The target is a Rho-binding antiterminator from Cyanobacteriota, shown here as a sequence that may be one domain of the protein. Its binding site combines the acidic N-terminal segment with strands and loops that carry arginines and hydrophobic side chains.

Target sequence: MDDYYLVDCGFHDQLEALATLRQICQISYRTVTGEVVEVQDQIVDVYAANHADFLKLKNGTEIRLDRLISVNGNPTRLAS

The starting binder is an antibody Fv: VH: EVQLQQSGTVLARPGASVKMSCEASGYTFTDYWMHWVKQRPGQGLEWIGAIHLGNGKTSYIQKFKGKAKLTAVTSTTSVYMELSSLTNEDSAVYYCTLEKPRGYIEYWGQGTLVTVSA VL: EIVLTQSPVTLSVTPGDSVSLSCRASRDITVAFHWFQQTSHESPRLLIKYMKLLASGIPSRFSGSGSGTDFTLSINSVETEDFGMYFCQQDKTRPYTFGGGTKLEIK

Computed backbone of the complex, before any changes:
Amino acid sequence: MDDYYLVDCGFHDQLEALATLRQICQISYRTVTGEVVEVQDQIVDVYAANHADFLKLKNGTEIRLDRLISVNGNPTRLAS
Amino acid sequence: EVQLQQSGTVLARPGASVKMSCEASGYTFTDYWMHWVKQRPGQGLEWIGAIHLGNGKTSYIQKFKGKAKLTAVTSTTSVYMELSSLTNEDSAVYYCTLEKPRGYIEYWGQGTLVTVSA
Amino acid sequence: EIVLTQSPVTLSVTPGDSVSLSCRASRDITVAFHWFQQTSHESPRLLIKYMKLLASGIPSRFSGSGSGTDFTLSINSVETEDFGMYFCQQDKTRPYTFGGGTKLEIK
């Protein structure tokens, strides 16, 4: 199991709000292979599984929250 | 406080091999990559490759495949780089660097000077 | 392999001047772009991460900007400790690459 780094609860709450409002977001993240990508899509779910938090996009992509770099220009904050 | 301590200066002959070390302290995660960077005197920085501290997986830039070999010892949090078939072109300072969990290089060792001369 | 091209190669200034250093990528690297500083005989240190975010302990006279392929490091009112080498770096994809460097030197 990869180590998971908790994200800040304020950032987590922001993601849940965006999902509730069904807003199109500009999302930058690091893929499982280490490549950085950008996507524009709706967040349709924010959920917990396997001791980590995830978001799911409308196109079916699932992103572990500690792999996020930014959402709508707002950088990810890790809890610590 | 993450700290990277590298092994000391190496004097080597052409054609020999050298093995240098980088020991990491002050962290609690195994999901880090240790990267190696070459800097010849008065020159820029050249990425060699990386090794994952948790599983030993490696990647190298093409120029260093077969030239550099990265290994890790999980029980001591030490990484080693072996350079083979040394030439004068290999005389440089070699840095180990640690990639932060969010995917950027942040922590640097003090460097290991390698001098190759007849 | 993604090539990073830095300009100028050397920049001669007087303390108190404001300067900009340029780095261009051979293809779009999104936000996966960082600046490093190397002064004297020391190891490089991270200056700016993800194009514009200051690393811990870096003074606010440093700032970064750019987009996709064209990136700028700005220093507002250069101080004597700022002289040295500046390197850009990409980690969008492996192999990671560095720019050739810009030397910031006293006029």
């Amino acid at each position: 199991m990869d180590d998971y780094y908790l994200v800040d609860c304020g950032f987590h709450d922001q993601l849940e709000a965006l999902a509730t409002l069904r807003q199109i977001c500009q999302i930058s993240y690091r893929t499982v292979t280490g490549e950085v990508v950008e996507v524009q899509d709706q967040i349709v779910d924010v959920y917990a599984a396997n001791h980590a938090d995830f978001l799911k996009l409308k196109n079916g992509t699932e992103i572990r929250l500690d792999r996020l770099i930014s959402v709508n220009g707002n950088p990810t904050r890790l809890a610590s | 406080e993450v700290q990277l301590q590298q092994s000391g200066t190496v004097l080597a002959r052409p054609g020999a091999s050298v093995k240098m070390s980088c020991e990491a302290s002050g962290y609690t995660f195994t999901d880090y990559w240790m990267h190696w960077v070459k800097q010849r005197p008065g020159q820029g920085l050249e990425w060699i490759g990386a090794i994952h501290l948790g599983n030993g997986k490696t990647s190298y830039i093409q120029k260093f495949k077969g030239k550099a070999k990265l290994t890790a010892v999980t029980s001591t949090t030490s990484v080693y780089m072996e350079l083979s078939s040394l030439t004068n072109e290999d005389s440089a300072v070699y840095y180990c660097t640690l990639e932060k969990p969010r995917g950027y290089i942040e922590y640097w060792g003090q460097g290991t000077l390698v001098t190759v001369s007849a | 392999e993604i090539v990073l091209t830095q300009s100028p190669v050397t920049l001669s200034v007087t303390p108190g001047d404001s300067v900009s250093l340029s780095c261009r990528a051979s293809r779009d690297i999104t936000v996966a772009f960082h600046w490093f500083q190397q002064t004297s005989h020391e190891s490089p240190r991270l200056l700016i991460k993800y194009m514009k975010l200051l690393a811990s302990g870096i003074p606010s006279r440093f700032s970064g900007s750019g987009s996709g392929t064209d990136f700028t490091l700005s220093i507002n009112s250069v101080e004597t400790e700022d002289f040295g080498m500046y390197f850009c770096q990409q980690d969008k994809t492996r192999p990671y690459t560095f720019g050739g460097g810009t030397k910031l030197e006293i006029k």

Heavy-chain residues carry the prefix H:, light-chain residues L:, and target residues none. Numbering is sequential along each chain. All structures and binding outcomes here come from a prediction model, not from measurement. Each mutant is built on the running best, initially the starting Fv, and compared with it.

The first mutant carries L:p.Asp91Glu, in CDR-L3, where the aspartate forms a salt bridge and a backbone hydrogen bond with Arg30. The change is predicted to impair binding, and no reliable pose emerges. Since the charge is preserved, the extra methylene probably misplaces the carboxylate.

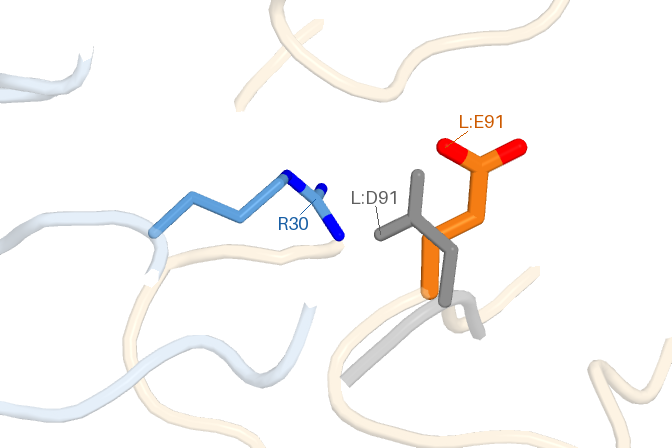
L:p.Asp91Glu beside Arg30, with the old side chain gray, the new one orange and the target blue. The close-ups each come from a single predicted structure, whose polar contacts are dashed; the text follows the consensus of the predictions, so the two can differ.

In CDR-L1, L:p.Thr30Pro replaces a threonine that rests against Glu38. This mutant scores below the running best and cannot be placed with confidence. Proline restricts the backbone and lacks an amide hydrogen, which may distort the loop.

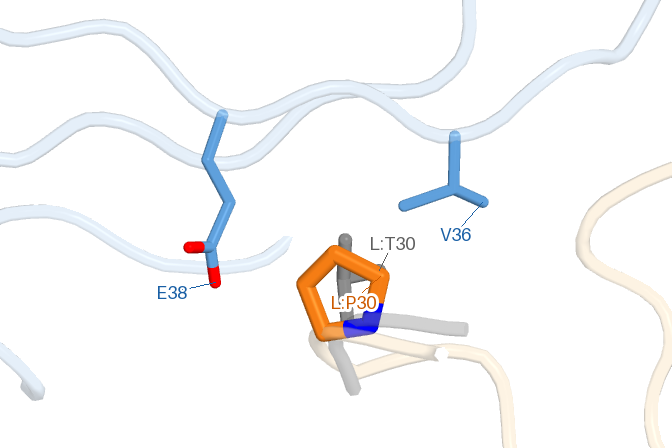
L:p.Thr30Pro near Val36 and Glu38, overlaid on the earlier pose.

L:p.Tyr50Asp exchanges a CDR-L2 ring that lies against Ile69. The change is expected to reduce affinity, and the binding mode becomes uncertain. A short, charged side chain is presumably a poor cover for a hydrophobic isoleucine.

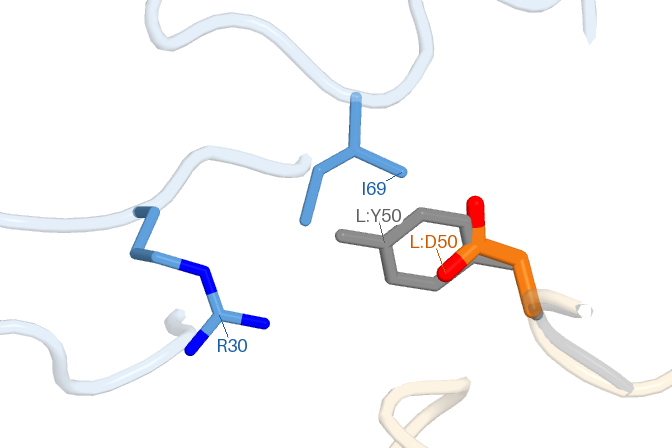
L:p.Tyr50Asp near Arg30 and Ile69, overlaid on the earlier pose.

The next mutant combines H:p.Phe29Tyr and H:p.Asp31Glu in CDR-H1 with L:p.Leu53Tyr in CDR-L2. The phenylalanine contacts Asp3 and Tyr5, the aspartate sits near the like-charged Asp2, and the leucine meets Pro75. Predicted binding is essentially unchanged, and the changes are dropped. H:Tyr29 keeps only Tyr5, while L:Tyr53 keeps Pro75 and hydrogen-bonds to the Gly73 backbone. H:Glu31 touches Asp2 and bonds to the Asp3 backbone, but it lies near both acids, so repulsion may offset the new bonds.

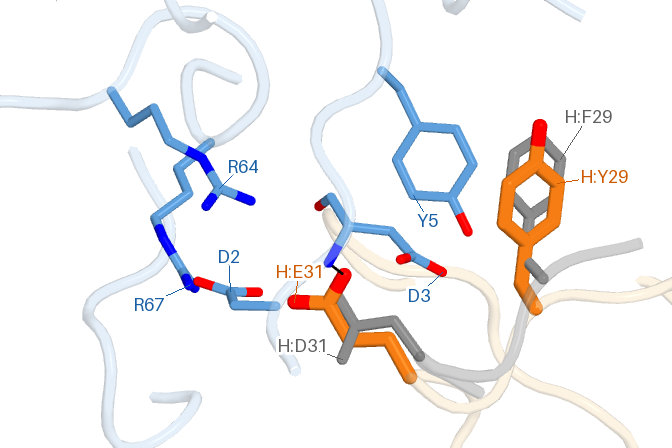
H:p.Asp31Glu and H:p.Phe29Tyr with Asp2, Asp3, Tyr5, Arg64 and Arg67.

H:p.Thr30Lys and H:p.Tyr32Ile alter CDR-H1 residues that graze Asp3 and Tyr5, respectively. With them comes L:p.Lys92Met, at a CDR-L3 lysine that pairs with Glu35 and hydrogen-bonds to the Val36 backbone. The mutant scores below the running best, without a dependable pose. Losing the salt bridge is a plausible cause, but the three effects cannot be separated.

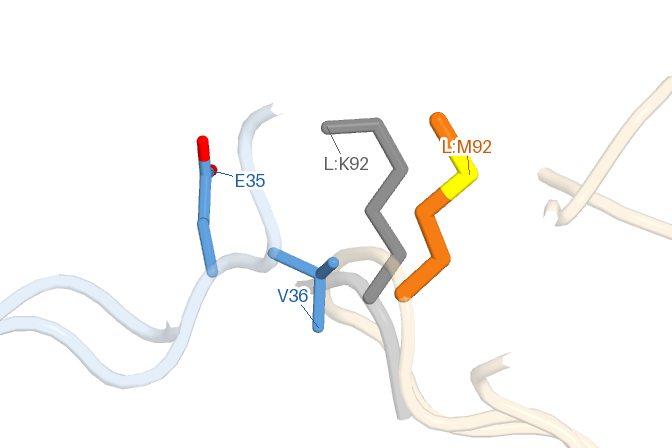
L:p.Lys92Met beside Glu35 and Val36.

Another mutant brings together H:p.Arg102Tyr, L:p.Leu53Phe and L:p.Tyr96Arg. The CDR-H3 arginine lies against Leu78, the leucine against Pro75, and the CDR-L3 tyrosine just reaches Arg30. The result scores level with the running best, which stays. H:Tyr102 contacts Tyr5 and makes a backbone hydrogen bond with Arg30, and L:Phe53 retains Pro75. L:Arg96 bonds to the Gly34 backbone but brings positive charge close to Arg30, so gains and costs may cancel.

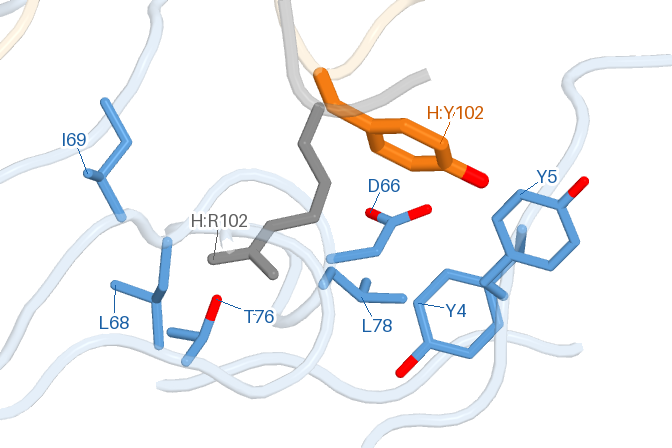
H:p.Arg102Tyr among Tyr5, Asp66, Leu68, Ile69, Thr76 and Leu78.

H:p.Asp31Asn neutralizes the acid near Asp2, while L:p.Val31Thr in CDR-L1 and L:p.Tyr50Phe alter two residues that contact Ile69. Together they are predicted to impair binding, and the model settles on no clear pose. A more polar residue beside Ile69 could be unfavorable, though no single change can be blamed.

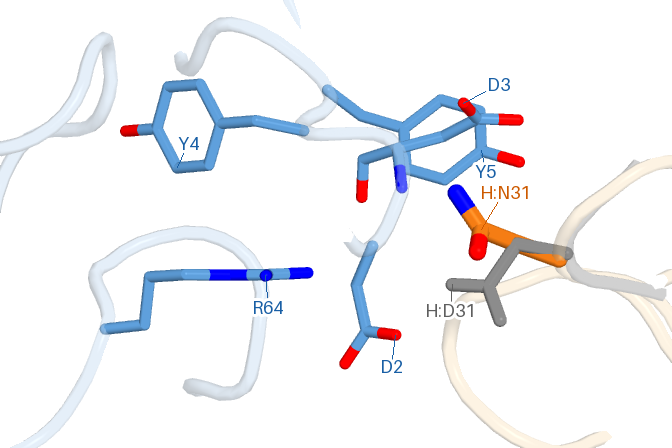
H:p.Asp31Asn near Asp2, Asp3, Tyr5 and Arg64, overlaid on the earlier pose.

L:p.Tyr50Phe appears again, now with H:p.Arg102Gln and H:p.Tyr104Asn in CDR-H3. Beforehand, L:Tyr50 contacts Ile69, H:Arg102 contacts Leu78, and H:Tyr104 has no persistent partner. This mutant is expected to enhance affinity greatly, and it becomes the running best.

The pose shifts. H:Gln102 nestles against Arg67, Ile69 and Leu78, hydrogen-bonds to the backbones of Leu68 and Thr76, and uses its own backbone to bond with Arg30 and the Asp66 main chain. L:Phe50 covers both Ile69 and Pro75, while H:Asn104 has no lasting contact. Elsewhere, H:Asp31 gains a salt bridge to Arg64, H:Trp33 meets Thr33, and L:Tyr96 bonds to Arg30. The contact of H:Pro101 with Tyr5 is lost, as are backbone bonds from H:Gly103 to Arg30 and from L:Lys92 to Val36. A neutral amide that both donates and accepts hydrogen bonds plausibly suits exposed backbone flanked by arginines, but the gain belongs to the three changes together.

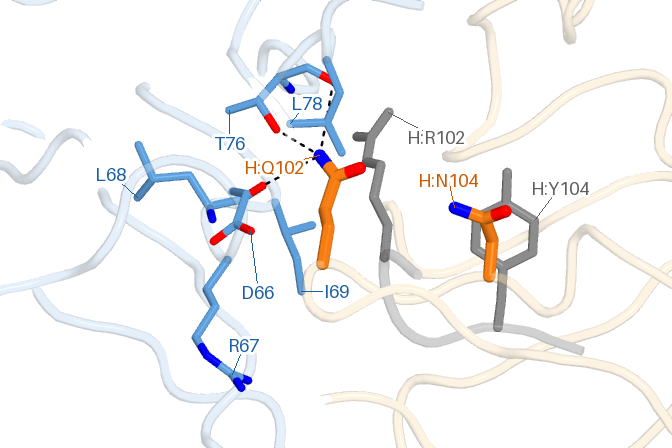
H:p.Arg102Gln and H:p.Tyr104Asn with Asp66, Arg67, Leu68, Ile69, Thr76 and Leu78.

In this new pose, H:Tyr32 leans on Tyr5 and hydrogen-bonds to it. Its replacement, H:p.Tyr32His, is predicted to improve binding and is carried forward. Histidine preserves both interactions and adds contact with Asp3, and H:Pro101 regains Tyr5. The smaller polar ring may let the target's N-terminal segment settle closer.

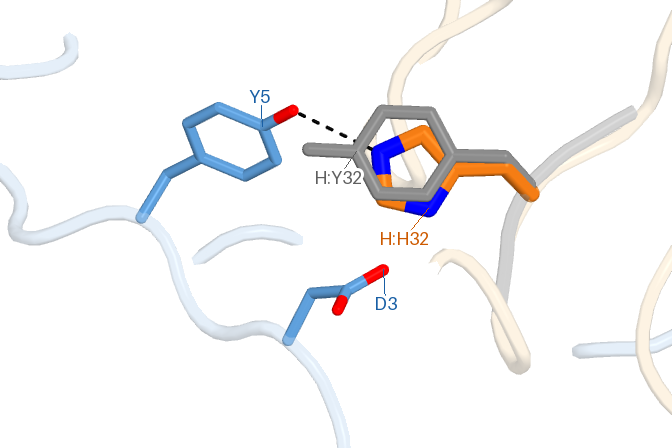
H:p.Tyr32His beside Asp3 and Tyr5.

H:p.Asp31Gly removes a side chain that now forms salt bridges with both Arg64 and Arg67. The mutant scores far below the running best. Glycine only brushes Asp2 and Arg67, and although H:Phe29 picks up Tyr5, both H:His32 and H:Lys100 lose it. The aspartate thus seems to anchor CDR-H1 and position its neighbors, and glycine's flexibility may add to the cost.

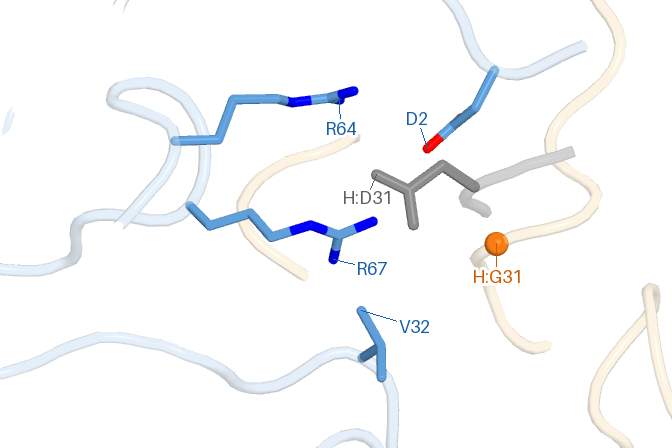
H:p.Asp31Gly with Asp2, Val32, Arg64 and Arg67.

L:p.Ala32Asp puts an acid at a CDR-L1 position that has no stable contact in the current pose. It scores above the running best and takes its place. The aspartate only skims Arg30, Val36 and Ile69, while H:Gln102 gains packing against Arg67. Attraction to Arg30 may help, but no salt bridge appears, and the contacts do not fully explain the gain.

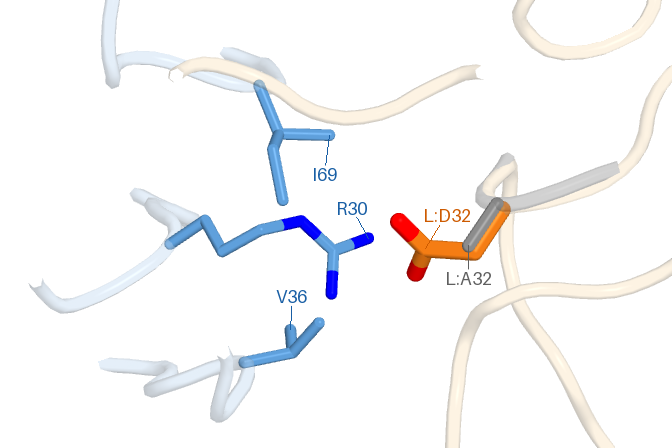
L:p.Ala32Asp near Arg30, Val36 and Ile69.

The following mutant carries H:p.Trp33Ile, L:p.Thr30Tyr and L:p.Lys52Phe. The CDR-H1 tryptophan contacts Thr33 and bonds to the Val32 backbone, the threonine grazes Glu38, and the CDR-L2 lysine lies along Pro75. A large reduction in affinity is expected. The Fv adopts a different pose, with L:Tyr30 on Gln23 and Asn72, L:Phe52 on Ala17, Thr20 and Leu21, and H:Ile33 unengaged. Removing the indole while adding two exposed rings may favor this other surface, so new contacts need not signal a better complex.

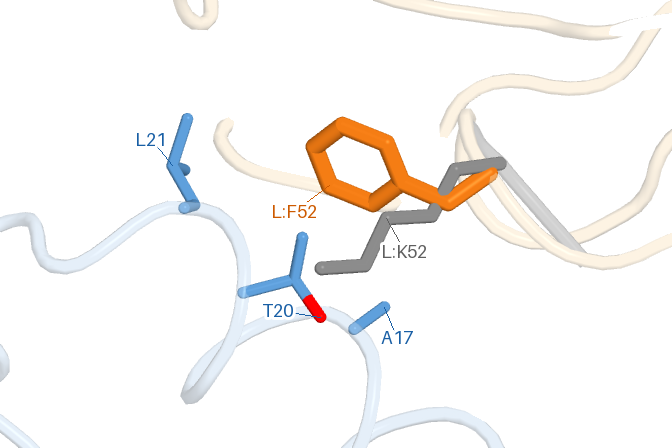
L:p.Lys52Phe with Ala17, Thr20 and Leu21, the earlier binder overlaid on the new pose.

H:p.Gln102Trp replaces the glutamine that sits against Arg67, Ile69 and Leu78 and bonds to Arg30, Asp66, Leu68 and Thr76. It is predicted to impair binding severely, leaving no credible pose. Tyrosine was tolerated here in a combined mutant of the starting Fv, but in the shifted pose an indole is probably too bulky and cannot reproduce the amide's bonds.

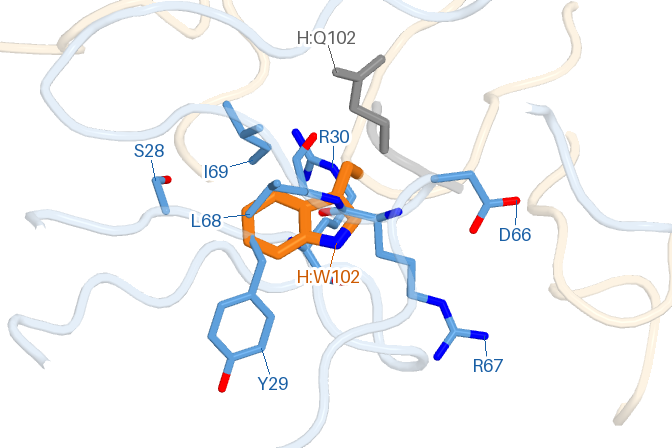
H:p.Gln102Trp near Arg30, Asp66, Arg67, Leu68 and Ile69, overlaid on the earlier pose.

H:p.Thr30Lys now returns alone, at a threonine whose side chain and backbone both hydrogen-bond to Asp3. Expected affinity stays about the same, and threonine is retained. Lysine makes only glancing contact with Asp3, and H:Gln102 loses Ile69 and its bond to Thr76. These interactions may be dispensable, or attraction to the acidic N-terminus may compensate.

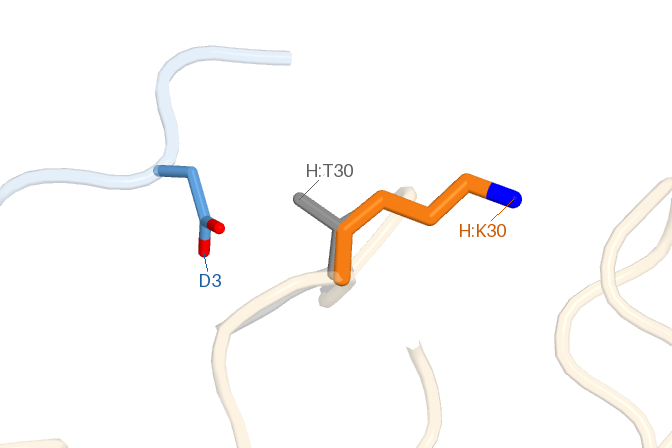
H:p.Thr30Lys beside Asp3.

A further mutant combines H:p.His52Tyr, L:p.Phe33Leu and the reversion L:p.Phe50Tyr. The CDR-H2 histidine brushes Val32, L:Phe33 in CDR-L1 has no regular partner, and L:Phe50 covers Ile69 and Pro75. It scores on a par with the running best and is set aside. H:Tyr52 lightly touches Val32 and Arg67, L:Leu33 stays out of contact, and L:Tyr50 keeps both partners. L:Met51 replaces L:Val31 against Pro75, and H:Tyr27 reaches Asp3. Either ring therefore seems adequate at L:50.

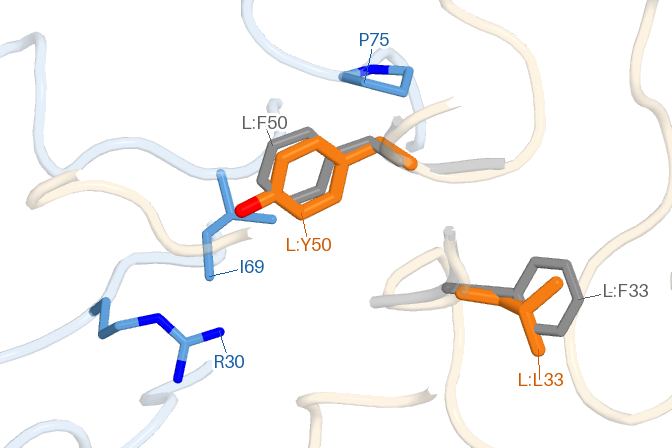
L:p.Phe50Tyr and L:p.Phe33Leu with Arg30, Ile69 and Pro75.

H:p.Tyr27Asn and H:p.Thr30Ile in CDR-H1 are joined by H:p.Gly103Thr in CDR-H3. The tyrosine rests on Met1, the threonine bonds to Asp3, and the glycine just touches Arg30. The mutant falls far below the running best and yields no trustworthy pose. Since lysine is tolerated at H:30, the lost ring or the added bulk at H:103 may matter more, although this mutant cannot decide the point.

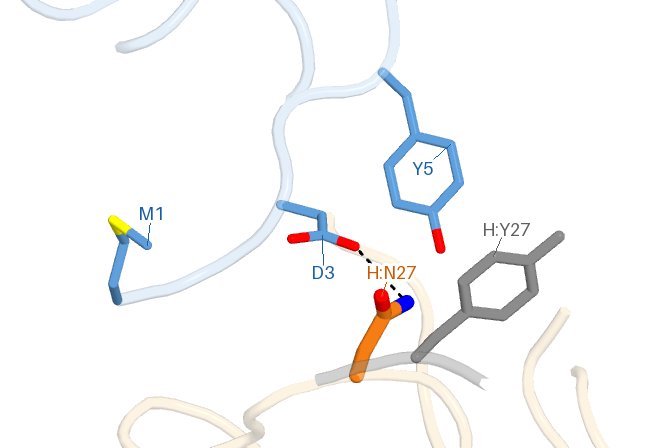
H:p.Tyr27Asn near Met1, Asp3 and Tyr5.

H:p.Thr28Ile alters a CDR-H1 residue in marginal contact with Asp3. Predicted binding hardly moves, and the running best stands. Isoleucine finds no consistent partner, suggesting a peripheral position. H:Gln102 again loses Ile69 and Thr76 without evident cost.

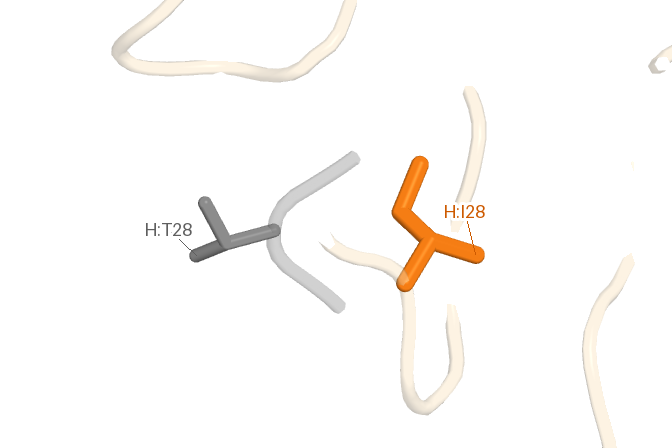
H:p.Thr28Ile, the earlier binder overlaid on the new pose, with no target residue close enough to draw.

H:p.Gly103Ile, made alone, adds a branched side chain where glycine grazes Arg30. It is expected to reduce affinity sharply, and no convincing pose remains. Both mutants with a β-branched residue here fare poorly, suggesting that the loop needs glycine's small size or backbone freedom next to H:Gln102.

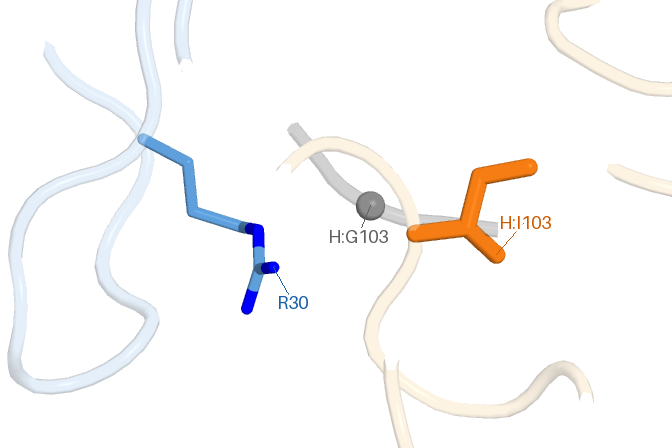
H:p.Gly103Ile beside Arg30.

The best design overall carries H:p.Tyr32His, H:p.Arg102Gln, H:p.Tyr104Asn, L:p.Ala32Asp and L:p.Tyr50Phe. It scores far above the starting Fv, and its interface is predicted with confidence.

Final sequence: VH: EVQLQQSGTVLARPGASVKMSCEASGYTFTDHWMHWVKQRPGQGLEWIGAIHLGNGKTSYIQKFKGKAKLTAVTSTTSVYMELSSLTNEDSAVYYCTLEKPQGNIEYWGQGTLVTVSA VL: EIVLTQSPVTLSVTPGDSVSLSCRASRDITVDFHWFQQTSHESPRLLIKFMKLLASGIPSRFSGSGSGTDFTLSINSVETEDFGMYFCQQDKTRPYTFGGGTKLEIK

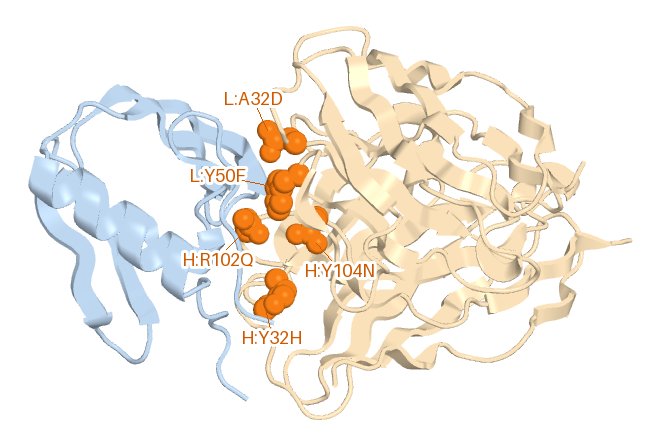
The final complex, with the target pale blue, the binder pale orange and side chains that differ from the start as orange spheres.

For this target, the predictions favor aspartates facing its arginines: H:Asp31 against Arg64 and Arg67, and L:Asp91 against Arg30, with L:Asp32 nearby. They favor glutamine at H:102 to bond with the exposed backbone around Leu68, followed by glycine at H:103. A small polar ring at H:32 suits Tyr5, and either phenylalanine or tyrosine at L:50 suits Ile69 and Pro75. H:Trp33 against Val32 and Thr33, and L:Lys92, now paired with Glu38, appear worth keeping, though neither is tested alone. H:28 and H:30 show some tolerance.

The predictions argue against removing the acid at H:31, lengthening the one at L:91, or placing an acid at L:50. They also disfavor proline at L:30, tryptophan at H:102 and branched side chains at H:103, where even a residue with almost no target contact appears essential to the fit.